Engineer: The target is an acyl dehydratase from Microbacteriaceae: MTIAETSPVGTELATRTFGPITAQMLVRYSGVSGDLNPIHYDHTFATSAGYRGVFSQGMHHAALMASYVSDLLGPANMRGFLVKFHDQVWLGDVLRCSGKIVGIESGEDADAPLVKIALSMTAQDDRVVLTGEATGLLRDAAVFESDR

The starting minibinder is: DEDEDEDVRFWFRAEYLDKEDGNRIEFDVVVFEDEDGKLYMKITFTDEKTGKEKSLKIRPDPKPLEKIVKKLFNRLYKFDLLIDLFLAELEEEE

The predicted pose of the binder on its target:
């Protein structure tokens, strides 16, 4: 069958919002991760180091972006994930994940194409805190279904 | 023609940019299949400026790729401390 004229490249995926980020979340994450760097829970320490205050651990909000895209593609369909850290995530930040299909590759003889998704996570004040990329199979996953 | 990465089944990369000198620190997790069909996980920390690199190879229990990927994503918090320690080590080196 011929390639459909409506390529998925350019498709903007549903967005997802996380937060607001609370001090309790950061304290809990420090305990779970074992990352006890005081910059994440001690305001005086963070300001003495030159920051506005305590801020989120990088993999805390990276995992939020990972969950966003893996929920869209399905974990079994994930093939690659890239995250680039930009700005800090502060207490009170509300984080919006967005994604856009930017490429299609000839995958294995899969029943679905291998797509490349550009990802970003933006705070409420338009700071881009993460950018990234996901590569995965586009199947009859929930990408095009809002209720399943 | 086949891709040079035919043995790679999944990859994850985190890139940290040092704001002061533009240096990039990379943390990579690659799941690959060896010639016996067994899956390995290689974890690498790289300082691009100095070329300093540390890596670790793990043979996970036999399990489907999807379970390995799910476990990795559910456990990203385990890498925060390691990455922070690696970054701190680089700042203290002469």

Analyst: Whether each change strengthens or weakens binding is a computational prediction, as are the structures, and no measurement confirms them.

Engineer: What happens with F27Y and L76I in the binder?

Analyst: Predicted affinity is lower. The binder's strand residue Phe27 rests on the target's Met59, a contact the more polar tyrosine does not hold. In the binder's helix, Leu76 lies against target Ala63, whereas isoleucine only grazes target Tyr29 and Val32. Despite new contacts nearby, binder Tyr77 also loses its packing. Either mutation could be responsible.

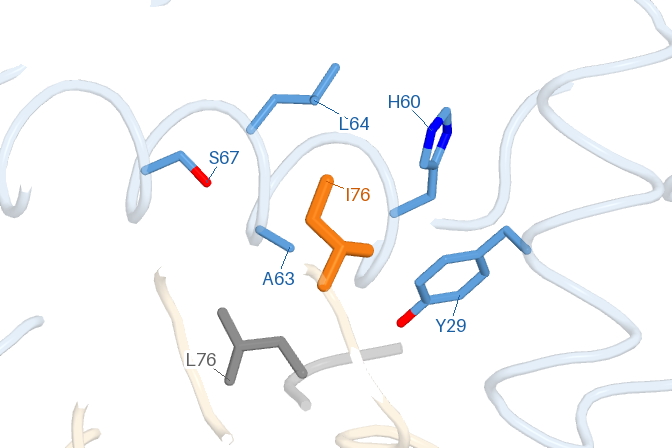
L76I with target Tyr29, Ala63 and Ser67, the old binder overlaid on the new pose; the old side chain is gray, the new one orange and target residues blue. Throughout, dashed lines are the polar contacts of just the one model drawn; a bond that most other predictions lack is treated as absent in the text.

Engineer: Back on the starting design, what about E15W with Y16Q?

Analyst: The modelled interface deteriorates sharply, leaving no reliable pose. In the running best, binder Glu15 pairs its backbone with the target strand at Val83 and Phe85, and binder Tyr16 packs against that phenylalanine. Losing the aromatic contact may matter, but the added tryptophan could too.

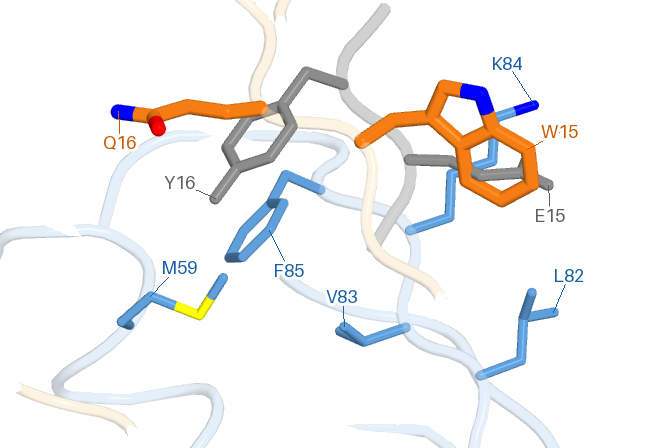
E15W and Y16Q with target Leu82, Val83, Lys84 and Phe85.

Engineer: And F12W together with D84H?

Analyst: That variant is a much poorer predicted binder. Phe12, on the binder's pairing strand, sits against target Met59, Phe81 and Val83. Tryptophan loses Val83, and binder Phe27 and Phe73 also shed contacts, suggesting the larger ring fits badly. Histidine removes the binder's negative Asp84 from beside target Asp35 but finds no stable partner. Their effects can't be separated.

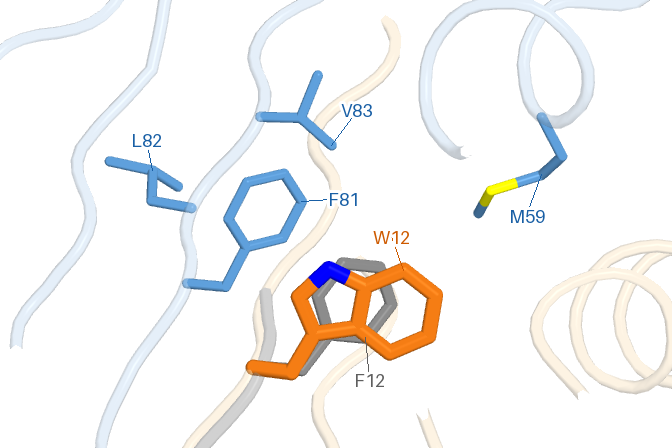
F12W with target Met59, Phe81 and Val83.

Engineer: What does Y77G do alone?

Analyst: It is predicted to be neutral. The binder's helical Tyr77 covers target Tyr29, Val32 and Ser33. Glycine gives that up, and binder Asp80 loses its hydrogen bond to target Tyr29, but the glycine backbone bonds to that tyrosine instead, perhaps compensating. The starting design remains the running best.

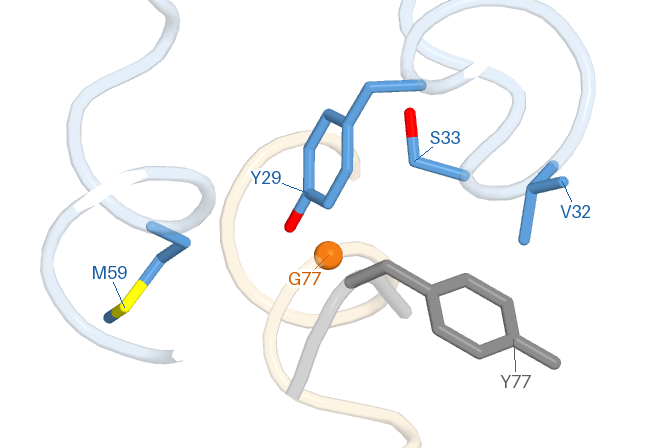
Y77G with target Tyr29, Val32 and Ser33.

Engineer: How does F12V fare?

Analyst: It is expected to hurt. Valine still touches target Phe81 but no longer reaches Met59 or Val83, and the binder's Phe10 and Phe27 lose contacts too. Valine suits strands, so the likely problem is that it underfills this hydrophobic patch.

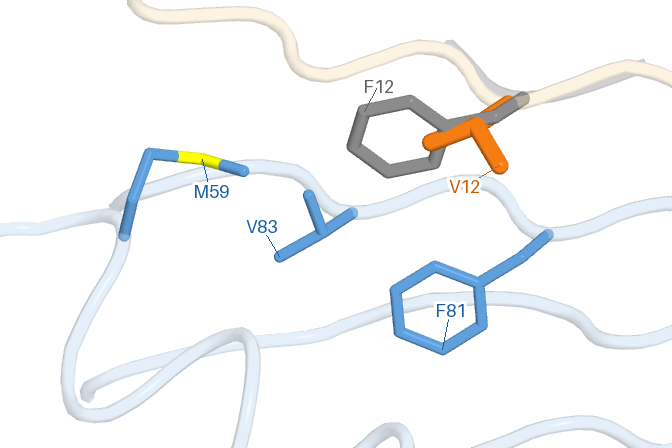
F12V with target Met59, Phe81 and Val83.

Engineer: What about Y16H paired with L76I?

Analyst: Predicted affinity is far lower, and the binder has no dependable placement. Histidine is smaller and more polar than the tyrosine lying on target Phe85, while isoleucine branches close to the backbone, which helices tolerate less well than leucine. Both positions have featured in unfavorable variants, but neither has been changed alone.

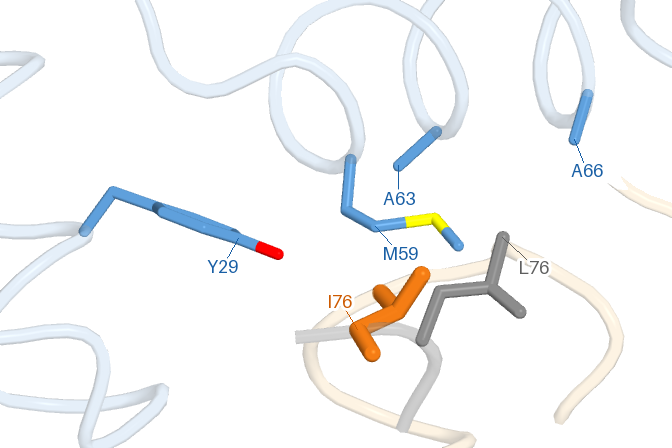
L76I with target Tyr29, Met59, Ala63 and Ala66.

Engineer: Next are F73H, Y77Q and D80E, all in the binder's helix.

Analyst: Together they are predicted to be strongly deleterious, with no trustworthy pose. In the running best, binder Phe73 packs against target Ala66, Ser70, Met78 and Phe81, while binder Asp80 hydrogen-bonds to target Tyr29 and the Met59 backbone. Histidine brings polarity to a greasy patch, and glutamate may overreach those bonds. Since binder Tyr77 appears dispensable, I suspect those two more than the glutamine.

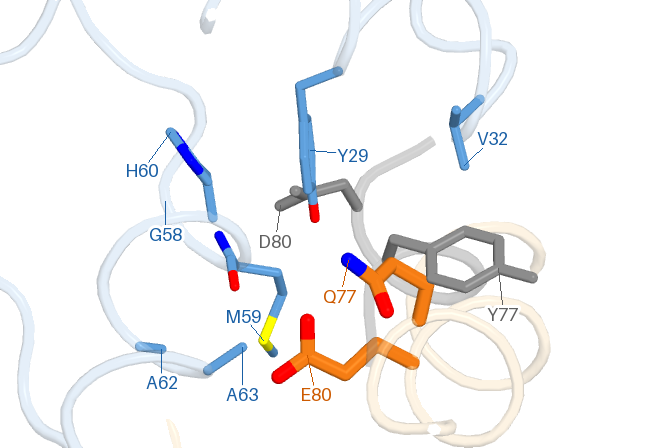
D80E and Y77Q with target Tyr29, Val32 and Met59, the variant overlaid on the earlier pose.

Engineer: What comes of R13G, E66L and F73Q?

Analyst: The modelled interface deteriorates greatly, and no convincing complex forms. Binder Arg13 pairs its backbone with target Phe81 and Val83 and leans on Leu82, so a flexible glycine could loosen that pairing. Binder Glu66, which touches target Ala76, loses its charge, and position 73 again turns polar. Any of these could contribute.

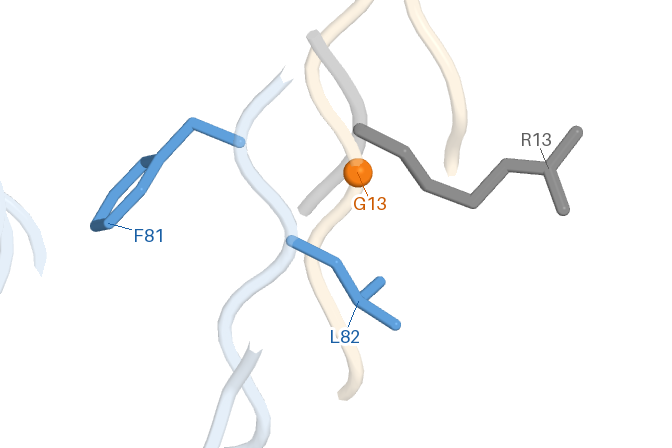
R13G with target Phe81 and Leu82.

Engineer: And Y16W, L81G and D84Q?

Analyst: This is a better predicted binder and becomes the running best. Tryptophan keeps the contact with target Phe85 using a broader ring. Binder Leu81 only brushes target Ser33 and Gly34, whereas glycine makes a backbone hydrogen bond to Ser33, perhaps by allowing a closer approach. Neutral Gln84 packs on target Asp35 without aspartate's repulsion. Binder Glu66 also gains a salt bridge to target Arg79, and binder Val69 meets target Met78. No single mutation can take the credit.

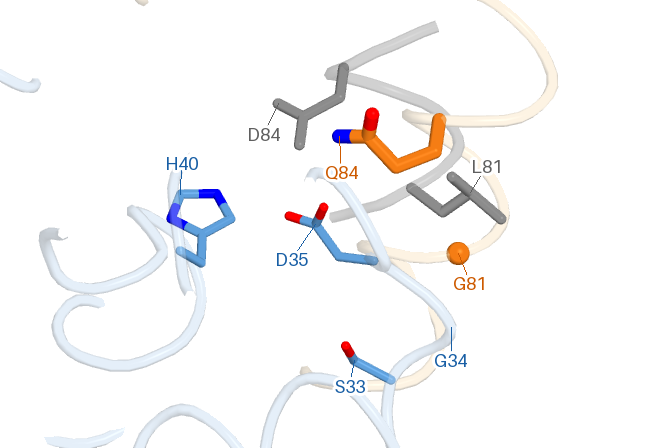
L81G and D84Q with target Ser33, Gly34 and Asp35.

Engineer: On that background, what do W11E and K78L do?

Analyst: Predicted affinity is higher, so both are carried forward. Binder Trp11 lies across target Gly80, Phe81 and Leu82. Glutamate gives up that packing but keeps the backbone hydrogen bonds to target Arg79 and Phe81. Binder Lys78 has no lasting target contact, and leucine just skims target Val32. The contacts don't explain the gain, though they suggest the backbone matters more than the ring at position 11.

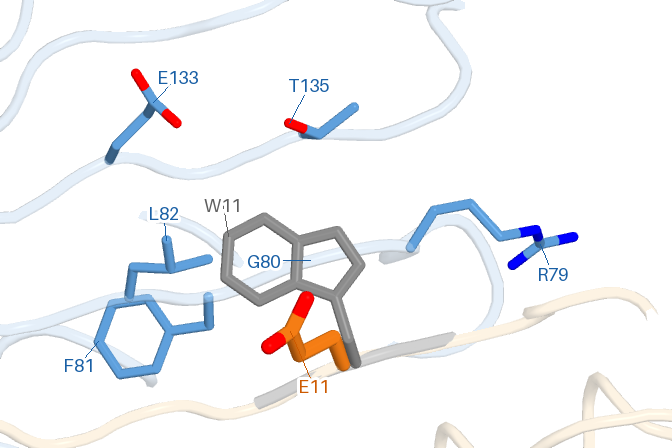
W11E with target Arg79, Gly80, Phe81 and Leu82.

Engineer: What about V69R in the binder's helix?

Analyst: It is expected to hurt badly. Valine rests on target Met78, while arginine lies against target Arg79, putting positive charges together. Binder Glu66 also loses its salt bridge to Arg79. Repulsion and lost hydrophobic packing are plausible causes.

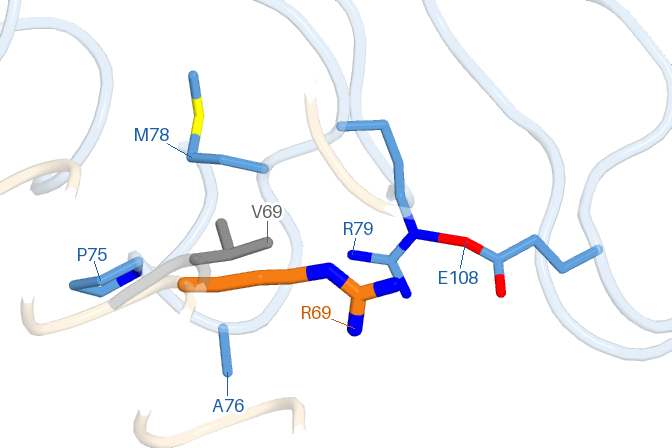
V69R with target Pro75, Met78 and Arg79.

Engineer: How does F73V compare with the running best?

Analyst: The modelled interface improves, making this the new running best. Valine keeps target Met78 and picks up Pro75, while giving up the ring's contacts with Ala66, Ser70 and Phe81. A compact nonpolar side chain may let the helix seat more comfortably. Unlike the histidine and glutamine seen here earlier, it keeps the position hydrophobic.

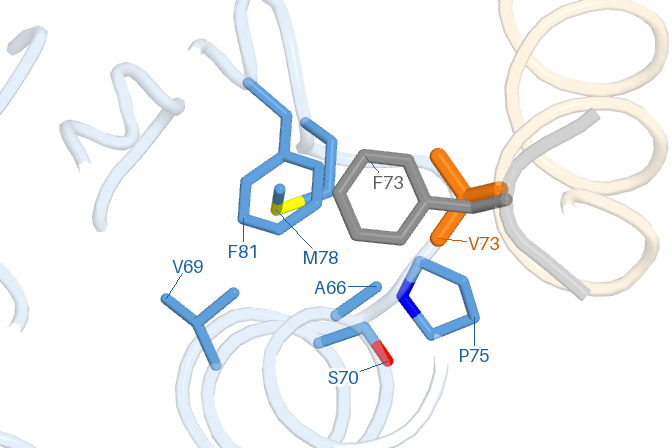
F73V with target Ala66, Ser70, Pro75, Met78 and Phe81.

Engineer: With Val73 in the binder, what does V69R do?

Analyst: Predicted affinity again drops steeply, this time without a credible pose. Shrinking the nearby side chain doesn't make arginine acceptable, which fits a need for nonpolar contact with target Met78 and no positive charge beside target Arg79.

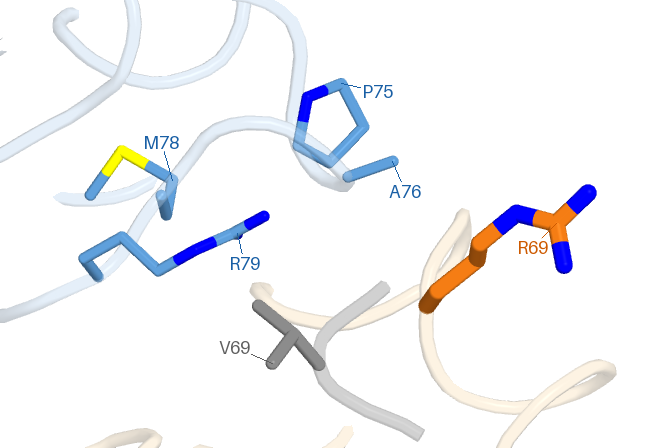
V69R with target Pro75, Met78 and Arg79, the variant overlaid on the earlier pose.

Engineer: What about E66D with K70A?

Analyst: Predicted affinity is essentially unchanged, so the running best stays. Binder Asp66 loses glutamate's contact with target Ala76 but keeps the salt bridge to Arg79 and adds another to Arg139. Alanine touches target Pro75 and Ala76 just as binder Lys70 does, suggesting the lysine's charged tip adds little.

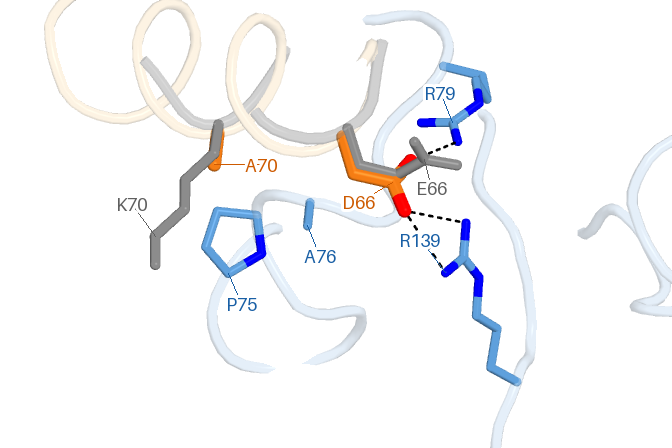
E66D and K70A with target Pro75, Ala76, Arg79 and Arg139.

Engineer: Suppose K70A accompanies V69R.

Analyst: The pair is predicted to be highly deleterious, and the binder's placement becomes uncertain. Removing the neighboring positive charge brings no rescue. Arginine, displacing the valine on target Met78, is the likely cause, since it does similar harm alone.

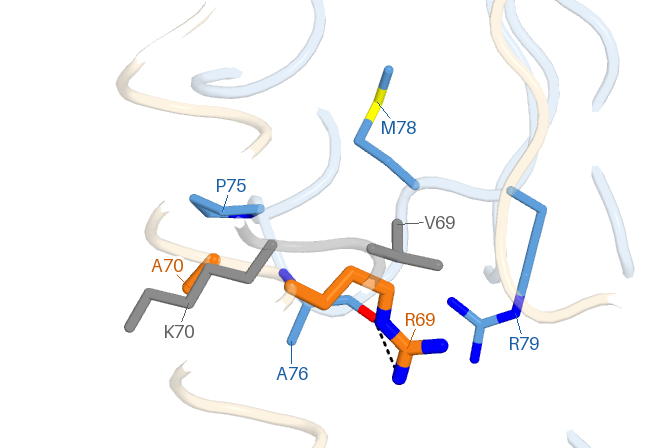
V69R and K70A with target Pro75, Ala76, Met78 and Arg79.

Engineer: And V69R with D80G?

Analyst: That is a far poorer predicted binder, also lacking a reliable pose. Glycine removes binder Asp80's charge from near target Asp35, but also the side chain that hydrogen-bonds to target Tyr29 and packs on Met59. Because V69R is so damaging by itself, this says little about position 80.

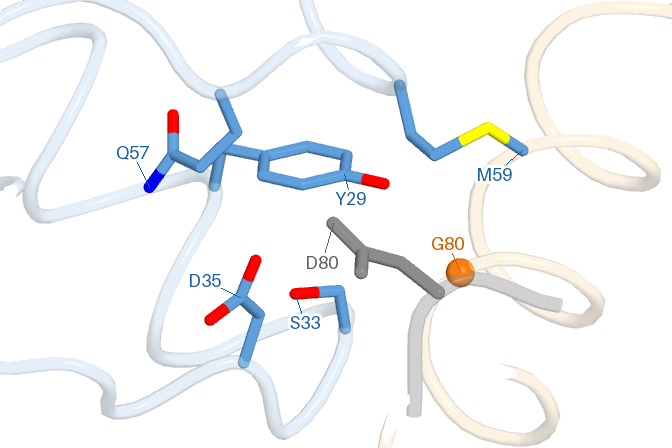
D80G with target Tyr29, Asp35 and Met59.

Engineer: What does K70A do with Y77G?

Analyst: The modelled interface is about as good as before, and neither mutation is kept. Alanine preserves the contacts with target Pro75 and Ala76, and glycine again trades ring packing for a backbone hydrogen bond to target Tyr29. Binder Asn74 gains contact with target Pro75, while binder Lys19 loses its salt bridge to target Asp87. Both replaced side chains look dispensable.

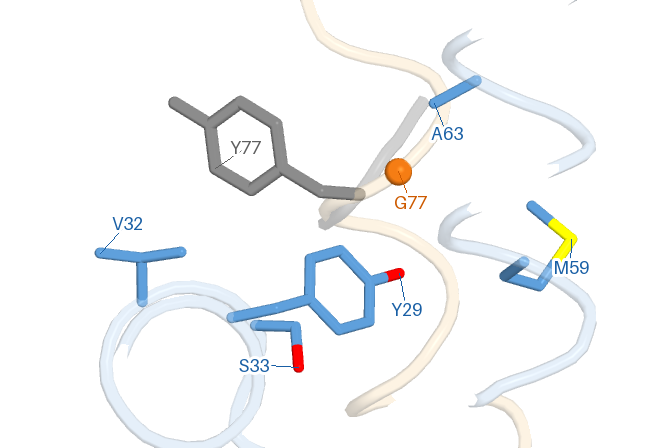
Y77G with target Tyr29, Val32 and Ser33.

Engineer: Which design is best overall?

Analyst: The one carrying W11E, Y16W, F73V, K78L, L81G and D84Q, a far better predicted binder than the start, with a confidently modelled interface: DEDEDEDVRFEFRAEWLDKEDGNRIEFDVVVFEDEDGKLYMKITFTDEKTGKEKSLKIRPDPKPLEKIVKKLVNRLYLFDGLIQLFLAELEEEE

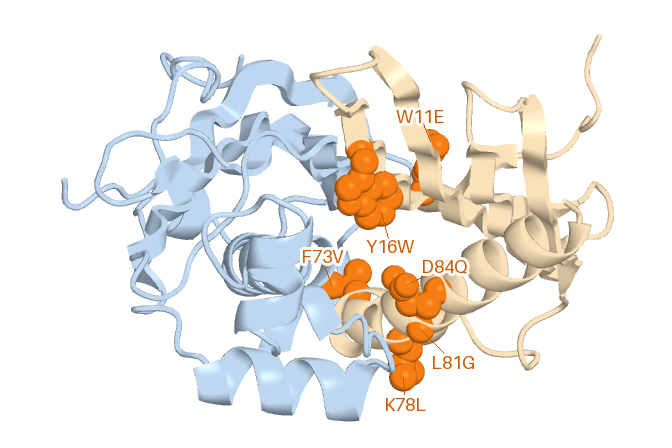
The final complex, with the target pale blue, the binder pale orange and side chains that differ from the start as orange spheres.

Engineer: So what does this target want from a binder?

Analyst: The predictions favor a strand that pairs with the target from Arg79 to Phe85, through the backbones of binder residues 11, 13 and 15. They prefer phenylalanine at binder position 12, against target Met59 and Phe81, and probably a large aromatic at 16, against target Phe85. Position 11 needs no ring.

On the binder's helix, they favor small hydrophobic side chains at 69 and 73, by target Met78 and Pro75, and accept either acidic residue at 66, facing target Arg79. The best design also has leucine at 76, aspartate at 80 bonding to target Tyr29, glycine at 81 against target Ser33, and neutral glutamine at 84 beside target Asp35, though none is tested alone. Binder positions 70 and 77 tolerate trimming.

The predictions argue most clearly against arginine at binder position 69 and against shrinking position 12 to valine. Tryptophan at 12, isoleucine at 76 and polar replacements at 16 or 73 also look unfavorable, but that evidence comes only from combined mutations.